Engineer: The target is a DUF7684 family protein from an unclassified Pseudomonas, possibly just one domain of it: MMEKCKNGRILLVTDVEYLEEGLGFGWVPYVVLITAYSKPSVEGVVLCKLVNMLLGRGAKSFICAGPFSEALHDEIDRVIYERCEYFHAEEELEVTTTYHDDEPVDDVVGYFVYGASIPDTKSGGLLAIIGEGGQEVRDCLNKYVTKDALK

The starting binder is this nanobody, numbered sequentially along the chain: QVQLVESGGGLVQAGGSLRLSCAASGLTFSDAIMGWFRQAPGKEREFVAAIDIVGFTFYADSVKGRFTISRDNSKNTQYLQMNSLKPEDTAVYYCAAQDLLRRSSDDYFDYWGQGTQVTVSS

What does the site look like?

Analyst: It is mostly helical. Target F87 lies against binder I33, F47, A50, F58, Y108 and F109. Binder D31 and D52 form salt bridges with target K49 and R83, while binder I53, V54, L100 and L101 cover the target helix from V45 to R57. All structures and binding effects here are computed, and only experiments could confirm them.

Engineer: Each candidate is compared with the template, our best design so far. What does D52S/I53D/R103V do?

Analyst: Predicted affinity decreases, with no reliable pose. Serine cannot keep the salt bridge to target R83, and aspartate puts charge where isoleucine lies against target K49 and M53. Binder R103 has no steady contact in this template. No single mutation can be blamed.

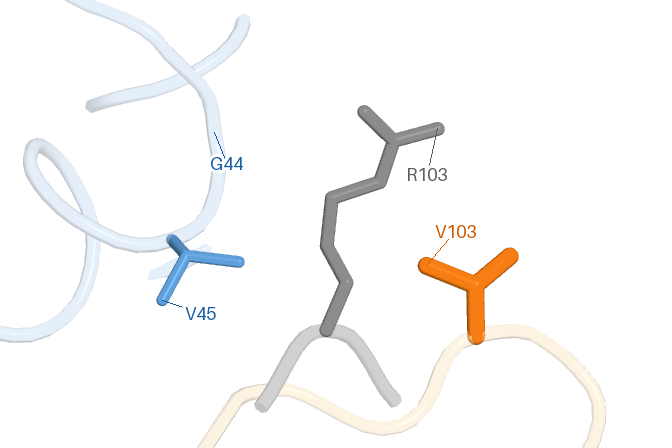
R103V overlaid on the template's pose near target G44 and V45, with the old side chain gray, the new one orange and target residues blue. Each close-up shows one of several predicted models, with close polar atoms joined by dashes; a bond that most other predictions lack is treated as absent in the text.

Engineer: And D52E alone?

Analyst: It is predicted to be harmful, and the binder's placement becomes uncertain. Glutamate keeps the charge but is longer, so it may fit target R83 less well.

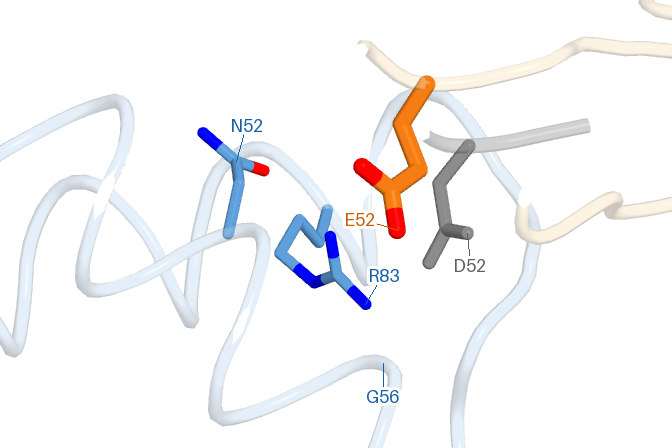
D52E beside target N52, G56 and R83.

Engineer: What about D52K/I53F/F109Y?

Analyst: This candidate is less likely to bind, by the model, and has no dependable pose. Lysine would bring a like charge toward target R83, a plausible cost, but the larger side chains at binder 53 and 109 could also contribute.

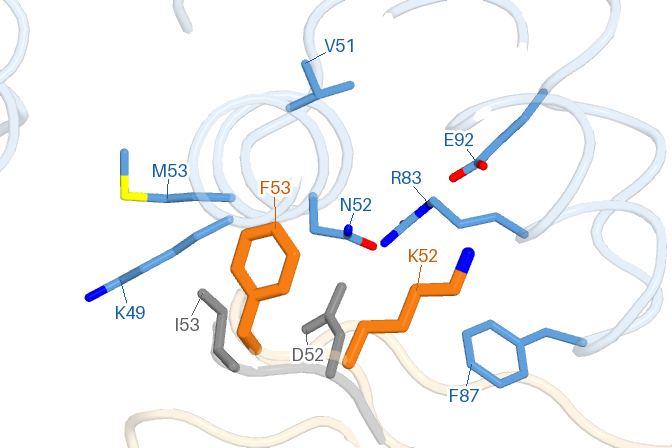
I53F and D52K overlaid on the template's pose near target K49, M53 and R83.

Engineer: How does L101A fare?

Analyst: Predicted affinity decreases, and the docking is unresolved. The leucine rests on target V45, and alanine is probably too short to supply that hydrophobic contact.

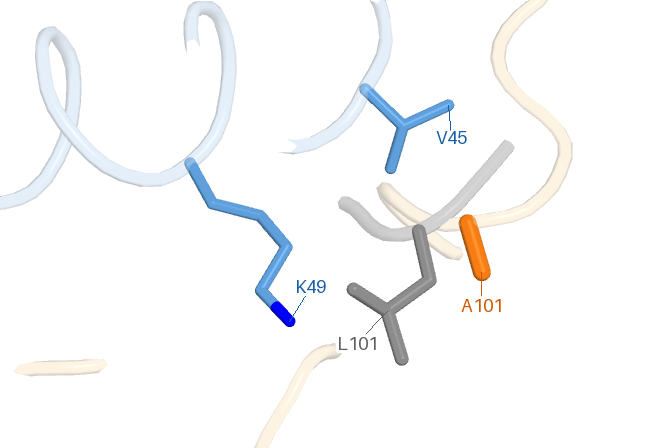
L101A beside target V45 and K49.

Engineer: What happens with I53M?

Analyst: The mutation is predicted to be harmful, leaving no trustworthy pose. Both side chains are hydrophobic, so isoleucine's compact, branched shape may be what suits target K49 and M53.

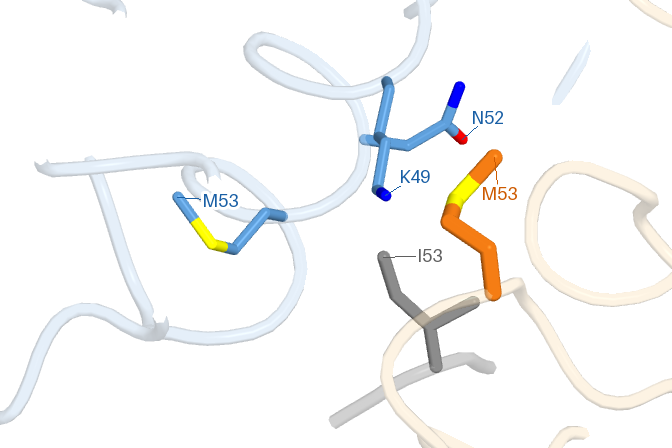
Binder I53M beside target K49, N52 and M53.

Engineer: And D31L/I53F/V54I?

Analyst: By the model, binding is less likely, and the arrangement is uncertain. Leucine cannot pair with the charge of target K49, and the other mutations add bulk near target M53. Their effects can't be separated.

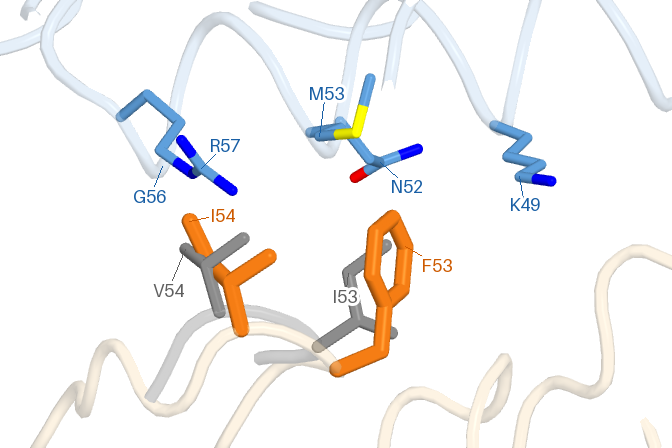
V54I and I53F near target K49, M53, G56 and R57.

Engineer: What does F109M do?

Analyst: Predicted affinity increases greatly, and this becomes the template. Methionine touches target F87 just as phenylalanine does, while binder Y108 loses contact with target E82 and F87. A flexible chain may fit the ring better, though the contacts don't explain so large a gain.

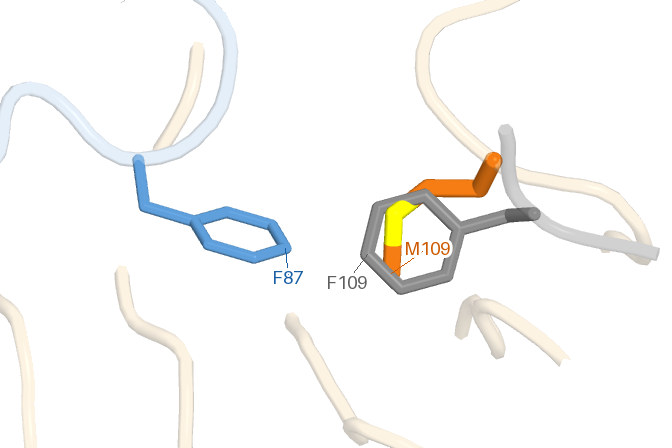
F109M beside target F87.

Engineer: How about F58W?

Analyst: It is predicted to be helpful and is carried forward. Phenylalanine touches target F87 and A89; tryptophan lies against R83 and F87 and hydrogen-bonds to E92. Its broader ring and NH donor probably suit this partly acidic edge. Binder D31 loses its packing on target K49 but keeps the salt bridge.

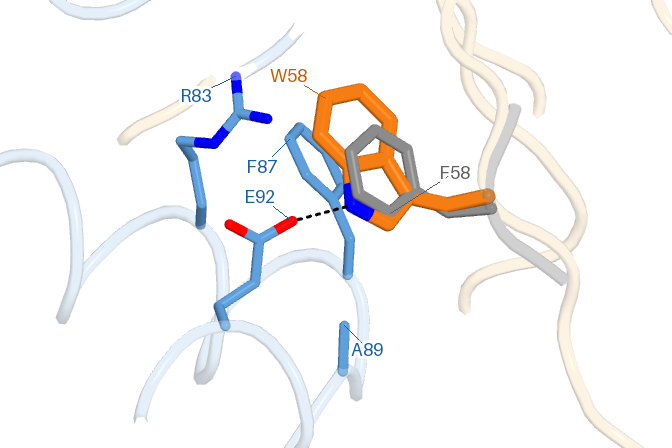
F58W among target R83, F87, A89 and E92.

Engineer: What comes of F56K/R102N/Y108R?

Analyst: Predicted affinity increases, making this the template. Binder 56 trades contact with target G56 for salt bridges to E91 and E92, despite the like charge of R83 nearby. Binder 108 stays on target Y86, and neither side chain at binder 102 has a steady contact. Binder W58 shifts its hydrogen bond to target E91 and touches A89, and binder Q98 reaches target F87. The salt bridges are a plausible cause, but the credit belongs to the set.

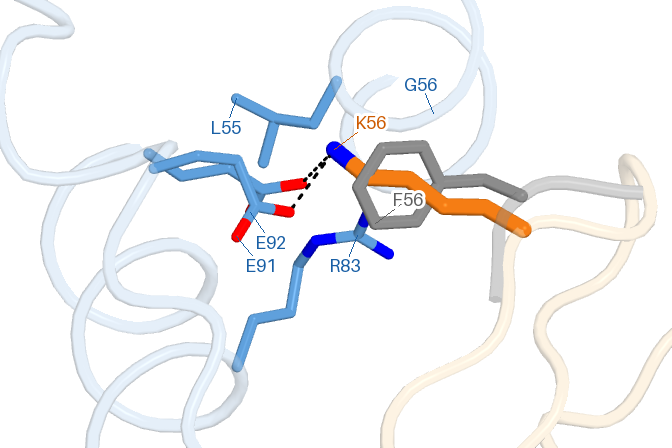
F56K near target G56, R83, E91 and E92.

Engineer: And D31Q/V54E/W58L?

Analyst: The candidate is far less likely to bind, by the model, with no settled pose. Glutamine lacks the charge for target K49, glutamate puts an acid against target M53, and leucine has neither tryptophan's ring nor its donor for target E91. Any of these could matter.

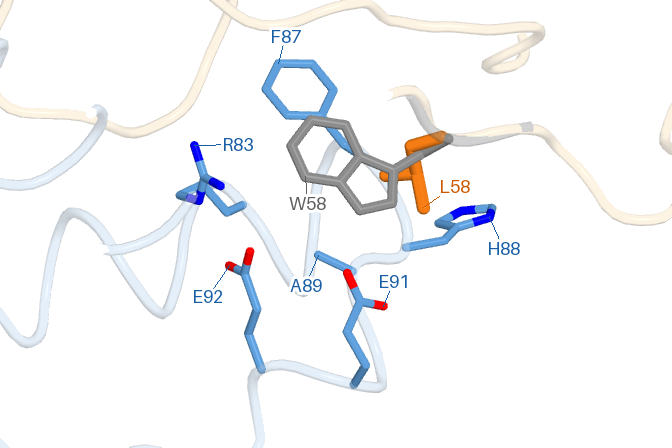
W58L overlaid on the template's pose near target R83, F87, A89 and E91.

Engineer: What about I53Y/K56F/W58F?

Analyst: Predicted affinity decreases sharply, and no reliable complex emerges. The phenylalanines cannot make the template's polar bonds to target E91 and E92, and tyrosine may crowd target K49 and M53.

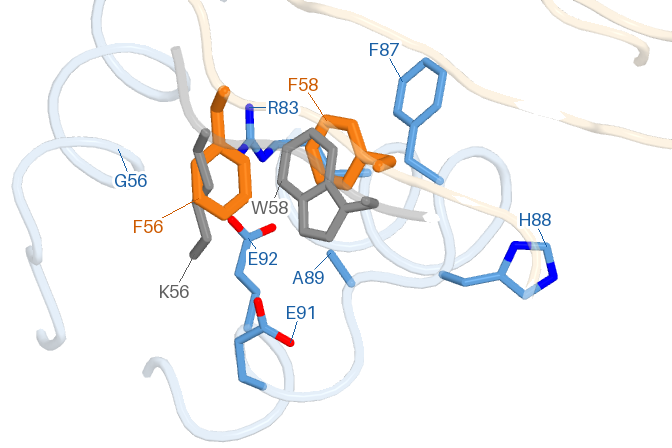
W58F and K56F near target R83, F87, E91 and E92.

Engineer: How does I53E/K56E/S105L compare?

Analyst: It is predicted to be very harmful, and the pose is uncertain. Binder E56 would face the acidic target E91 and E92, binder 53 loses its hydrophobic character, and leucine lacks the hydroxyl of binder S105, which hydrogen-bonds to target R78 and E82. Their shares are unknown.

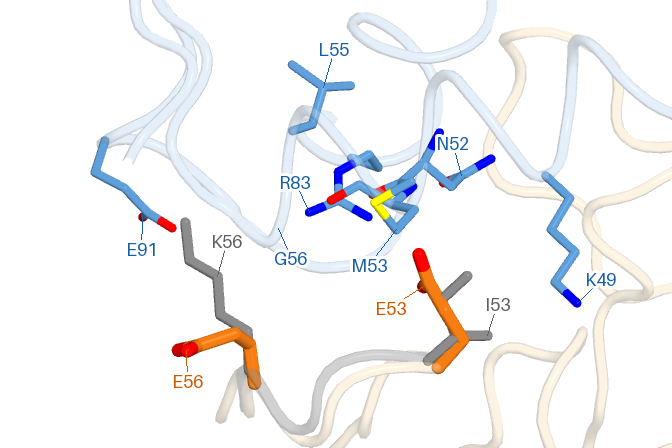
K56E and I53E overlaid on the template's pose near target K49, M53, R83 and E91.

Engineer: And K56R/Q98L/R108Y?

Analyst: Predicted affinity decreases. Arginine keeps the salt bridges, touches target G56 and hydrogen-bonds to the backbone of L55. Leucine extends from target F87 to E82 and Y86, and tyrosine replaces packing on Y86 with a backbone hydrogen bond. However, binder W58 leaves target F87 and binder R103 leaves target C48, which may outweigh the additions.

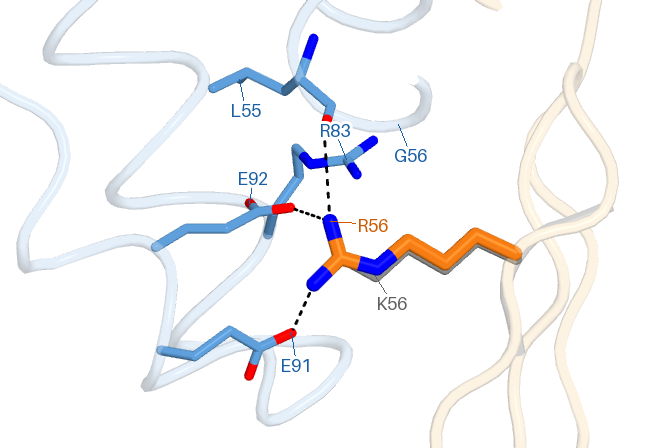
K56R near target L55, G56, R83, E91 and E92.

Engineer: What does R103Y do?

Analyst: Binding becomes much less likely, by the model. In this template, the arginine lies on target C48 and forms a salt bridge with E82, despite nearby R78. Tyrosine only rests against R78, and binder Q98 loses target F87. The missing charge pair is a likely cost.

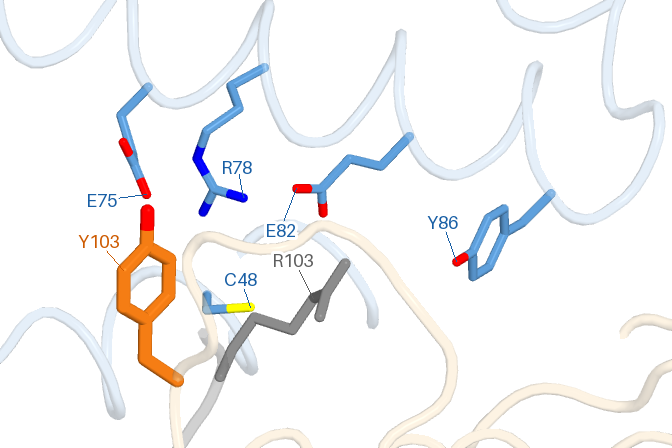
R103Y near target C48, R78 and E82.

Engineer: What about D52E on the current template?

Analyst: It is predicted to be harmless but no real gain, so the template stays. Glutamate gives up the salt bridge and only grazes target N52, G56 and R83. Binder I53 gains target N52, binder V54 loses target M53, and binder D61 nears the like-charged target E90. This interface may depend less on the bridge than the starting one does.

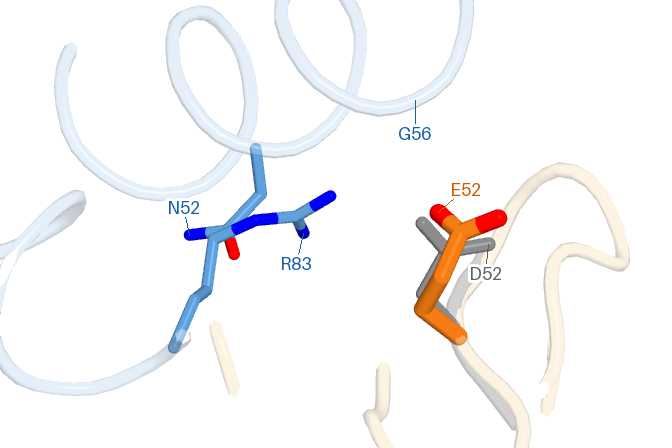
D52E near target N52, G56 and R83.

Engineer: And Q98K?

Analyst: Predicted affinity decreases. Glutamine sits against target F87, whereas lysine merely brushes E82, Y86 and F87, with no salt bridge. Binder R103 also loses target C48. A charge may be poorly accommodated beside these rings.

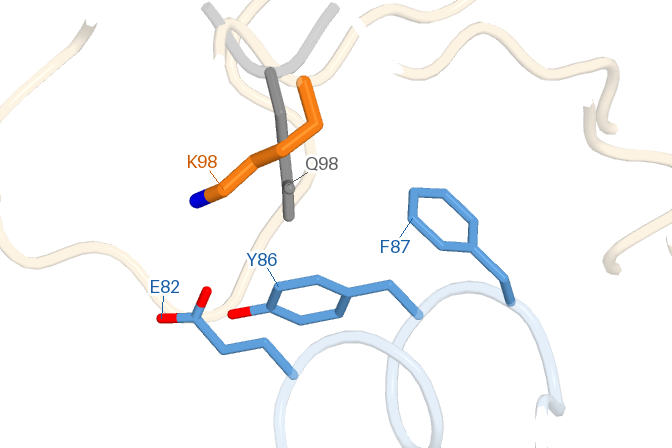
Q98K beside target E82, Y86 and F87.

Engineer: How does M109F fare?

Analyst: The reversal is predicted to be harmful. Phenylalanine contacts target Y86 instead of F87. Binder I33 and F37 gain target Y86 and H88, respectively, but binder K56 loses its bridge to target E91, and binder W58 leaves target A89 and switches its hydrogen bond to E92. The rigid ring seems to shift the wider interface.

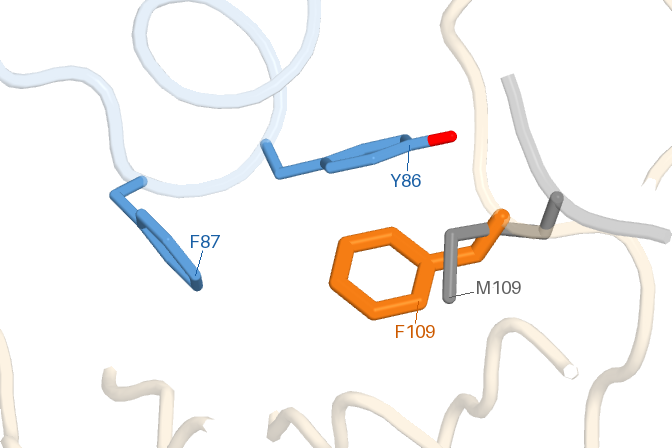
M109F beside target Y86 and F87.

Engineer: What happens with L100Y?

Analyst: Predicted affinity decreases steeply. Leucine contacts target C48, K49 and N52, while tyrosine loses K49. Binder I53 also moves from target K49 to N52, and binder K56 picks up target G56. The ring is probably too bulky for a close fit against this helix.

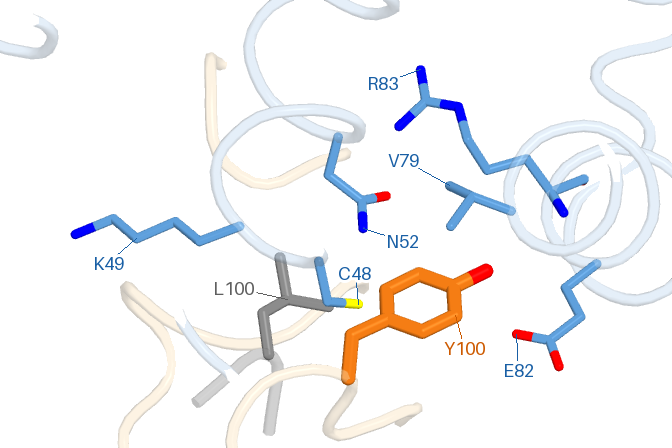
L100Y near target C48, K49 and N52.

Engineer: Which design is best overall?

Analyst: The one carrying F56K/F58W/R102N/Y108R/F109M, which has a confidently modelled interface and is far more likely to bind than the start, by the model: QVQLVESGGGLVQAGGSLRLSCAASGLTFSDAIMGWFRQAPGKEREFVAAIDIVGKTWYADSVKGRFTISRDNSKNTQYLQMNSLKPEDTAVYYCAAQDLLNRSSDDRMDYWGQGTQVTVSS

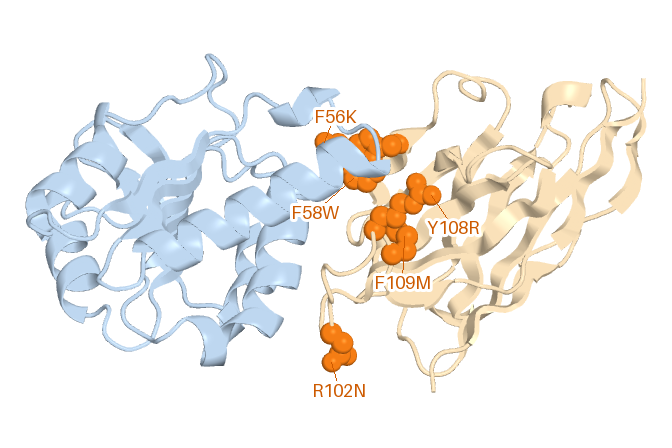
The final complex, with the target pale blue, the binder pale orange and side chains that differ from the start as orange spheres.

Engineer: What does this target want from a binder?

Analyst: The predictions favor enclosing target F87 with binder I33, F47, A50, W58, Q98 and M109. Flexible methionine beats phenylalanine at 109, and tryptophan at 58 combines a broad ring with a hydrogen-bond donor. Along the target helix from V45 to R57, they favor aliphatic side chains, especially binder I53, L100 and L101.

Around these, the favored design pairs charges: binder K56 with target E91 and E92, binder R103 with target E82, and binder D31 with target K49. Binder S105 adds hydrogen bonds and R108 rests on target Y86. Support for binder 31, 54, 56, 105 and 108 comes only from combined mutations, and binder 52 tolerates glutamate only in the later template.

The predictions argue against tyrosine at binder 100 or 103, alanine at 101, methionine at 53 and lysine at 98, and against adding contacts at the expense of the fit around target F87.